# Review of a nanobody against archaeal UPF0235 protein CMA22_04155

The starting design was a nanobody that set all three CDR loops against a largely helical surface of the archaeal UPF0235 protein CMA22_04155. All structures and binding outcomes here were computed, and none was measured.

Target sequence: MDVSSCIQKTLDGHLLIDIEVQPESKSSGITGFNDWRNRLSISVSAQAKDGKANQAVMHVLSKIFELNKSEIEIVSGHTSRMKKVKIIGAEPKEIIDYILHEVGA

Starting nanobody: QVQLQESGGGLVQAGGSLRLSCAASERTLRGYTIGWYRQAPGKEREFVATITFVGRIKYADSVKGRFTISRDNAKNTVYLQMNSLKPEDTAVYYCAATRWRGGETITYWGQGTQVTVSS

This is the structural model for those sequences.
């Protein structure tokens, strides 16, 4: 299992994370890592309609990483369960370390 | 469970300085936001400062410019440097470790350390 495969650092200091979203879940948060797709698994309670899942993903990540929603952007996969998320302004090392600790345990 | 240990409190004259420490025994503080709170006799516990695990810092207006929160990941410790202390800073200071998980905010508190500022 190579959790770092879902994580990329950009040259200008931002972080890209490949995620897979499970909507309509009873709980919200990081639930694991999908080895087949190399994606971080994120559960949200919102429905997969009308941008609600995207808003829920932004909310969940803002809570987990202690960031403003303006520092989180879905850059691809707006209508798909498989999304790419950009983290702006936070030190990538701390976010990377958190993800590795959270799912590597 | 996270068990927190505060240290560095004591008696100091007005204008003086103290450095408080908050360390977790047996567990890393990775993934936790660490905060300092204080409670004077007869008052509610009030926010002093926080530092997130990504390094974002907030201060109460009453301590800005005088207090500095910092984090030493190698030592698994968070510090509160308190300069230009005033009698109104007298309180029991508590360290708290907070994380969001499973849709909930989970908070662990230390036992507190007394800071007394004499005139």
């Amino acid at each position: 299992m190579d959790v770092s495969s879902c994580i990329q650092k950009t040259l200008d200091g931002h972080l890209l994370i490949d995620i897979e979203v499970q909507p309509e879940s009873k709980s919200s948060g990081i639930t694991g890592f999908n080895d087949w797709r190399n994606r971080l698994s994120i559960s949200v309670s919102a429905q997969a309609k009308d941008g609600k899942a995207n808003q829920a993903v932004m909310h969940v990540l803002s809570k987990i990483f202690e960031l403003n929603k303006s520092e989180i952007e879905i850059v691809s996969g707006h209508t798909s369960r498989m999304k790419k998320v950009k983290i702006i302004g936070a030190e990538p090392k701390e976010i990377i370390d958190y993800i590795l600790h959270e799912v590597g345990a | 469970q996270v068990q927190l240990q505060e240290s560095g409190g004591g008696l100091v004259q007005a204008g003086g300085s103290l450095r408080l420490s908050c360390a977790a025994s047996e567990r890393t503080l990775r993934g936790y936001t660490i905060g300092w709170y204080r409670q004077a006799p007869g008052k509610e516990r009030e926010f002093v400062a926080t530092i997130t695990f990504v390094g974002r810092i907030k201060y109460a207006d009453s301590v800005k410019g005088r207090f500095t929160i910092s984090r030493d990941n190698a030592k698994n410790t968070v510090y509160l440097q308190m300069n230009s202390l005033k009698p109104e800073d007298t309180a029991v200071y508590y360290c708290a470790a907070t994380r969001w998980r499973g849709g909930e905010t989970i908070t662990y508190w230390g036992q507190g350390t007394q800071v007394t500022v004499s005139s």

Numbering is sequential along each chain and follows no antibody scheme. In CDR2, Phe53 lay against target Phe65 and Tyr98, while Trp100 in CDR3 covered target Ser28, Val60, Lys63 and Ile64. Around these hydrophobic contacts, binder Arg56 paired with target Glu71, binder Arg99 and Arg101 paired with target Glu102, and binder Thr33 and Thr52 met target Glu66. Each round mutated the incumbent, the best nanobody so far.

1. Phe53 to Thr, Arg99 to His and Gly102 to Arg were together predicted to impair binding. The variant could not be placed reliably. Threonine probably covered less of target Phe65 and Tyr98, and histidine was unlikely to keep Arg99's salt bridge to target Glu102.

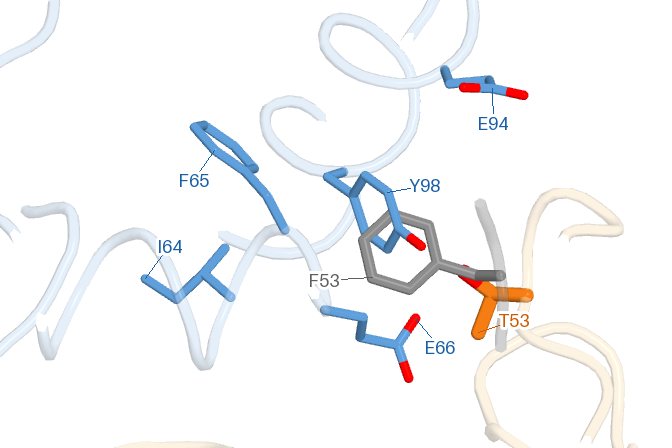
Phe53 to Thr near target Phe65 and Tyr98, with the old side chain gray, the new one orange and target residues blue. Only one of the repeated predictions is pictured each time, with dashes for its possible hydrogen bonds; the text counts only contacts that most of the models share.

2. Thr52 to Tyr, Arg56 to Ser and Gly103 to Ala ranked lower, with no dependable pose. Arg56 had reached both target Glu71 and the backbone of target Gly89, which a short, neutral serine could hardly do. Tyrosine may also have crowded target Glu66.

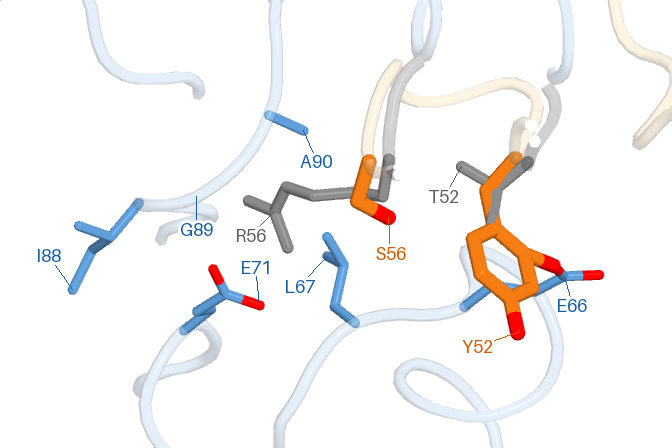
Arg56 to Ser and Thr52 to Tyr near target Glu66, Glu71 and Gly89.

3. With Thr52 to Ile and Arg101 to Lys, predicted affinity was lower. The pose was uncertain, so the cause remained open. Isoleucine removed a hydroxyl beside target Glu66, while lysine kept the charge suited to target Glu102 but offered fewer hydrogen bonds than arginine.

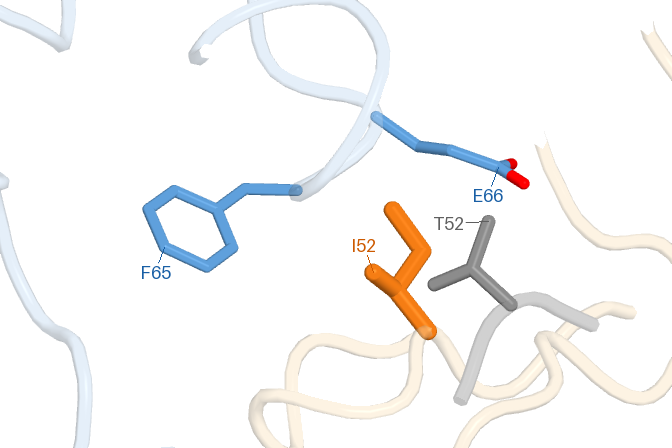
Thr52 to Ile beside target Phe65 and Glu66.

4. Thr52 to Asn with Trp100 to Gln was predicted to be deleterious. No clear placement emerged. A flexible, polar glutamine was probably a poor substitute for the broad ring over target Val60 and Ile64, though the change beside target Glu66 may have contributed.

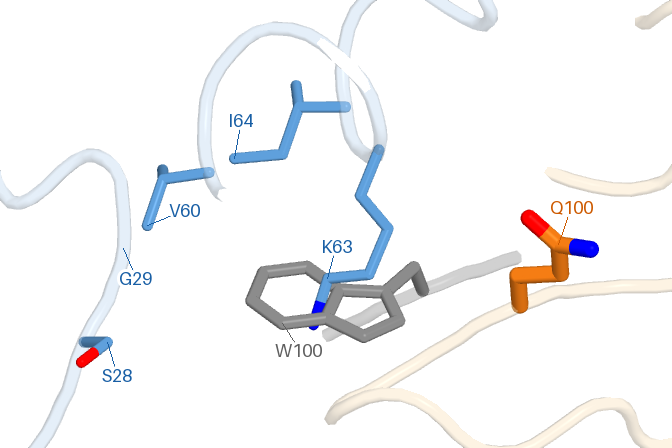
Trp100 to Gln near target Val60, Lys63 and Ile64.

5. Gly31 to Pro and Thr105 to Leu ranked lower. Gly31 had only grazed target Tyr98, Thr105 had made no lasting contact, and the new pose was unreliable, so contacts did not explain the result. Proline might have distorted CDR1.

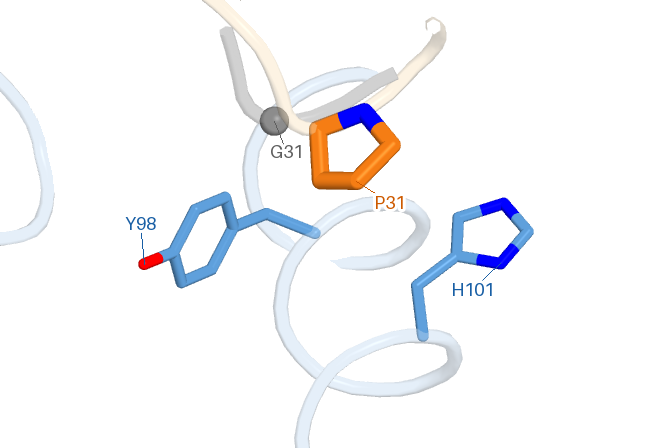
Gly31 to Pro beside target Tyr98 and His101.

6. Arg30 to Gly with Gly102 to Ser was predicted to be neutral, and the starting design remained the incumbent. Glycine gave up the packing against target His101, while serine brushed target Ser28 as lightly as its predecessor had. Arg30's contact therefore seemed dispensable in this setting.

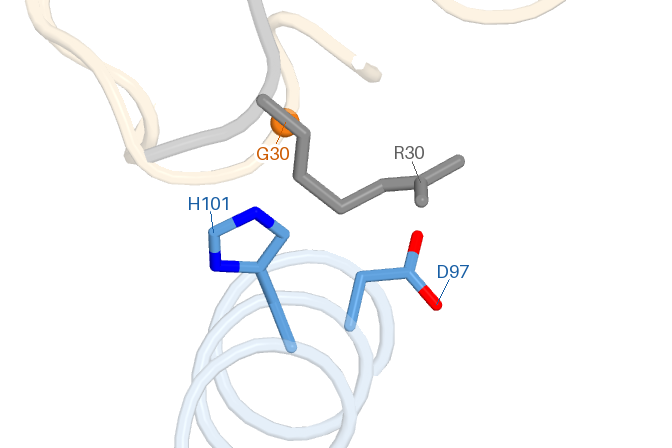
Arg30 to Gly near target Asp97 and His101.

7. Gly31 to Leu and Val54 to Leu were predicted to improve binding, and both were carried forward. Leu31 rested on target Tyr98 and His101, where glycine had offered no side chain. Position 54 shifted from target Glu94 and Ile95 to target Phe65 and Leu67. Either leucine could have helped by burying more nonpolar surface. Elsewhere, binder Arg30 left target His101, binder Thr33 traded its hydrogen bond to target Glu66 for packing, and binder Arg56 bonded to the backbone of target Ile88.

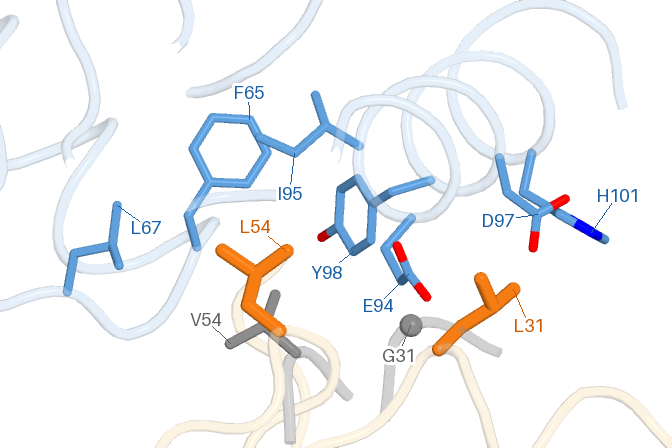
Val54 to Leu and Gly31 to Leu with target Phe65, Leu67, Tyr98 and His101.

8. Thr33 to Tyr and Arg99 to Lys ranked below the new incumbent. Tyr33 still lay against target Glu66, and Lys99 still formed a salt bridge with target Glu102. The contacts gave no explanation, but keeping the same partners was evidently not enough.

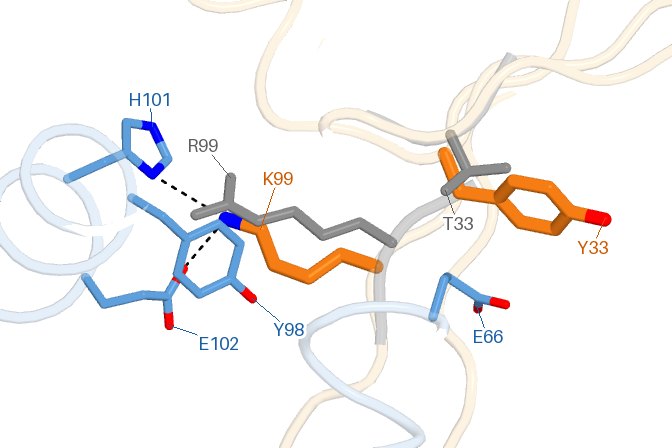
Arg99 to Lys and Thr33 to Tyr near target Glu102 and Glu66.

9. Phe53 to Tyr, Leu54 to Lys and Lys58 to Thr were predicted to impair binding severely. There was no trustworthy pose. A hydroxyl and a charge at positions facing target Phe65, Leu67 and Tyr98 were plausibly costly to bury. Lys58 had only skimmed target Asn68.

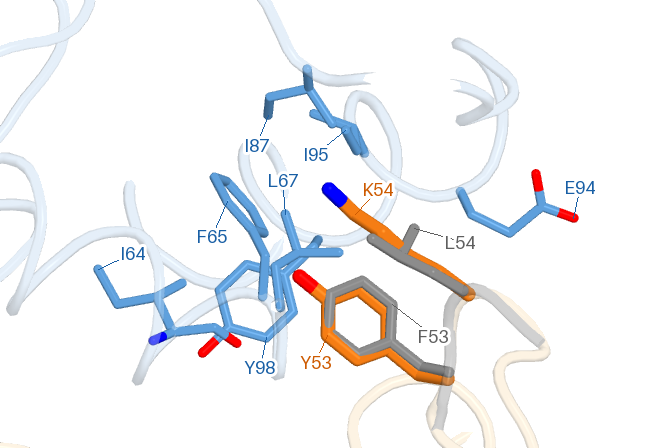
Phe53 to Tyr and Leu54 to Lys, laid onto the incumbent's pose near target Phe65, Leu67 and Tyr98.

10. After Thr33 to Lys and Trp100 to Glu, predicted affinity was lower. Lys33 touched target Glu66 without forming a salt bridge. Glu100 kept contact with target Lys63 and made a backbone hydrogen bond to target Tyr98, but lost target Ser28, Gly29, Val60 and Ile64. Uncovering that patch probably outweighed the added bond.

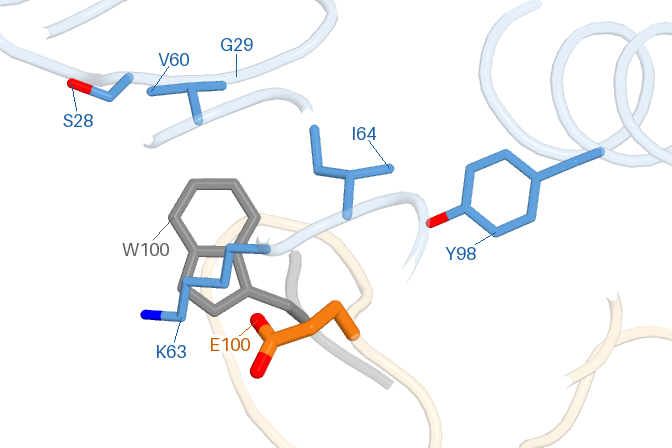
Trp100 to Glu with target Val60, Lys63, Ile64 and Tyr98.

11. Arg56 to Asp and Gly103 to Thr ranked far lower, and the placement was uncertain. Aspartate put a negative charge where arginine had paired with target Glu71, suggesting repulsion. Threonine may also have disturbed the backbone-to-backbone hydrogen bond between binder Gly103 and target Ser28.

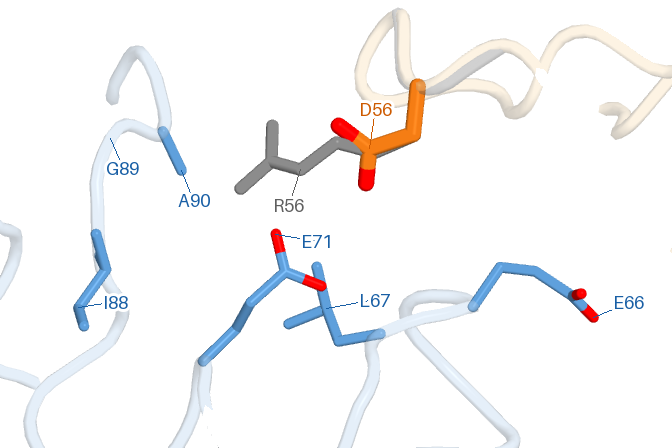
Arg56 to Asp, laid onto the incumbent's pose near target Glu71 and Ile88.

12. Arg56 to Leu with Gly102 to Pro was predicted to be strongly deleterious. No reliable complex emerged. Leucine could supply neither the salt bridge to target Glu71 nor the hydrogen bond to target Ile88, and proline may have strained CDR3 near target Ser28.

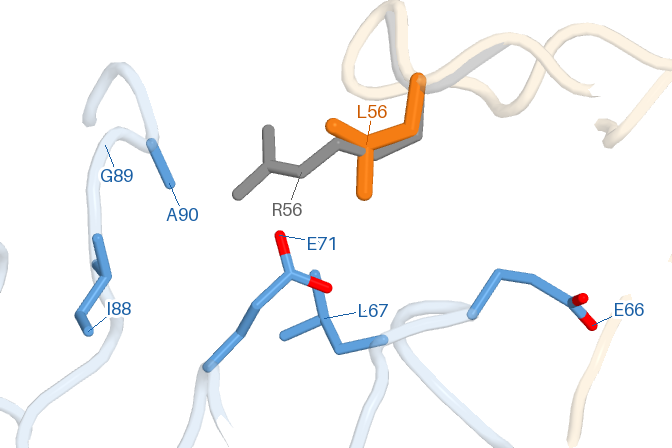
Arg56 to Leu, superposed on the incumbent's pose beside target Glu71 and Ile88.

13. Thr33 to Asn and Arg56 to His ranked lower, again without a settled pose. Histidine, shorter than arginine and mostly uncharged, probably paired poorly with target Glu71. Asparagine beside target Glu66 could have shared the blame.

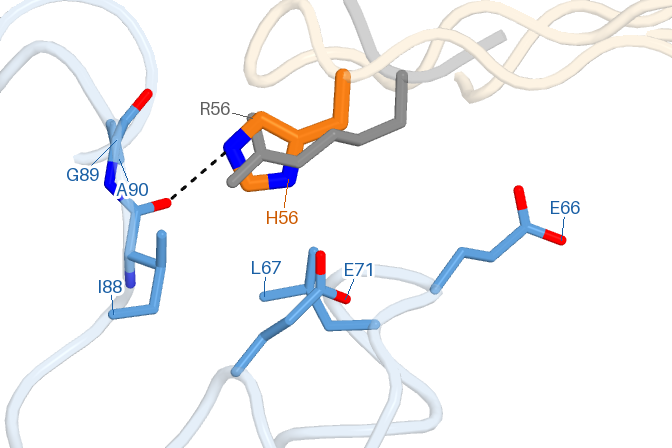
Arg56 to His near target Glu66, Glu71 and Ile88.

14. With Arg30 to Gly, Leu54 to Pro and Trp100 to Arg, predicted affinity was much lower. The variant had no dependable placement. Glycine removed the incumbent's salt bridge to target Asp97, although the same mutation had been tolerated in round 6. Likelier causes were proline disrupting the fit against target Phe65 and Leu67, or arginine bringing positive charge toward target Lys63 and its nonpolar neighbours.

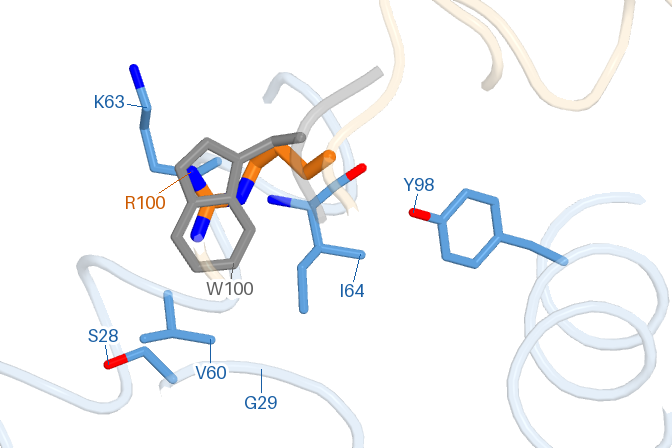
Trp100 to Arg, laid onto the incumbent's pose near target Val60, Lys63 and Ile64.

15. Arg30 to Gln and Leu31 to Ile ranked far higher, and the variant became the incumbent. Gln30 leaned on target His101 in place of the salt bridge to target Asp97, while Ile31 kept leucine's partners, target Tyr98 and His101. Binder Arg27 also reached target His101, binder Phe53 added target Ile64, and binder Thr33 regained its hydrogen bond to target Glu66. These gains suggested a better seated CDR1, though neither mutation was tested alone.

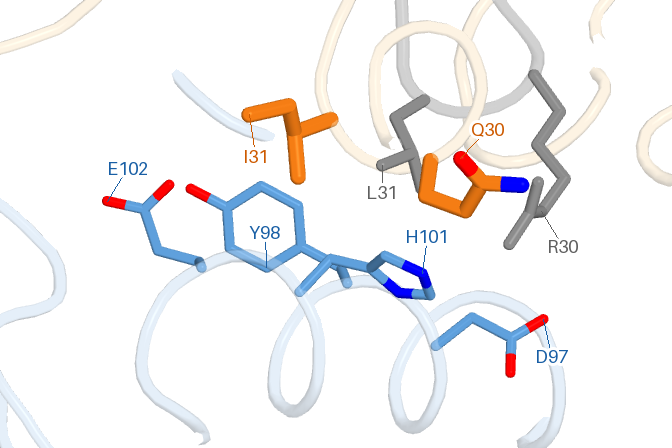
Leu31 to Ile and Arg30 to Gln near target Asp97, Tyr98 and His101.

16. Gln30 to Arg, Phe53 to Ile and Leu54 to Ile were predicted to be beneficial, and all were kept. Arg30 restored the salt bridge to target Asp97 and retained contact with target His101, despite lying near the like charge of target Lys93. Ile53 held target Phe65 and Tyr98 but released Ile64. Ile54 kept target Phe65 and Glu94, exchanging target Leu67 and Ile95 for Ala90. Binder Glu26 now touched target His101, and binder Arg27 bonded to that residue's backbone. The benefit may have come from these CDR1 contacts, a closer CDR2 fit, or both.

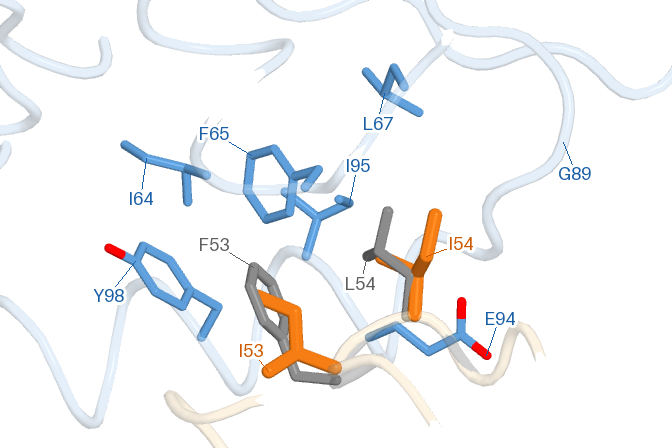
Leu54 to Ile and Phe53 to Ile with target Phe65, Glu94 and Tyr98.

The round 16 design was the best overall and ranked far above the start, with a confidently predicted interface. It differed from the start only by isoleucines at positions 31, 53 and 54.

Final nanobody: QVQLQESGGGLVQAGGSLRLSCAASERTLRIYTIGWYRQAPGKEREFVATITIIGRIKYADSVKGRFTISRDNAKNTVYLQMNSLKPEDTAVYYCAATRWRGGETITYWGQGTQVTVSS

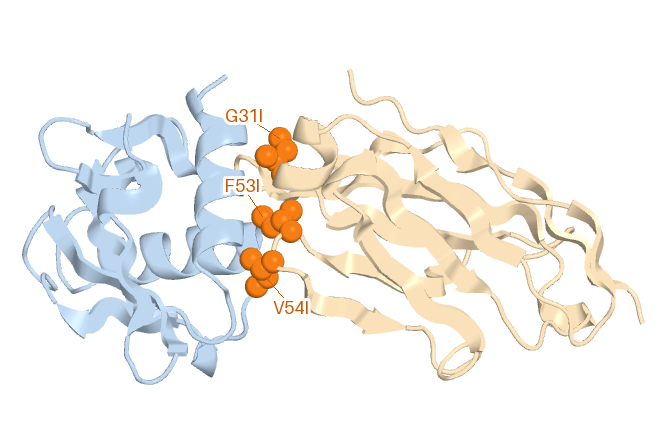
The final complex, with the target pale blue, the binder pale orange and side chains that differ from the start as orange spheres.

For this target, the predictions favored branched hydrophobic side chains at binder position 31, against target Tyr98 and His101, and at positions 53 and 54, around target Phe65. Position 53 did not need an aromatic ring, whereas tryptophan at 100, over target Val60 and Ile64, was preferred to each polar or charged alternative tried. Around this core, they favored arginine at 56 for target Glu71, arginines at 99 and 101 for target Glu102, and small threonines at 33 and 52 beside target Glu66. Binder position 30 was more permissive.

Mutations always came in groups, so these preferences were inferences. The predictions argued against polar or charged groups on the hydrophobic patches, prolines in the binding loops, and any replacement of binder Arg56 that sacrificed its reach and positive charge.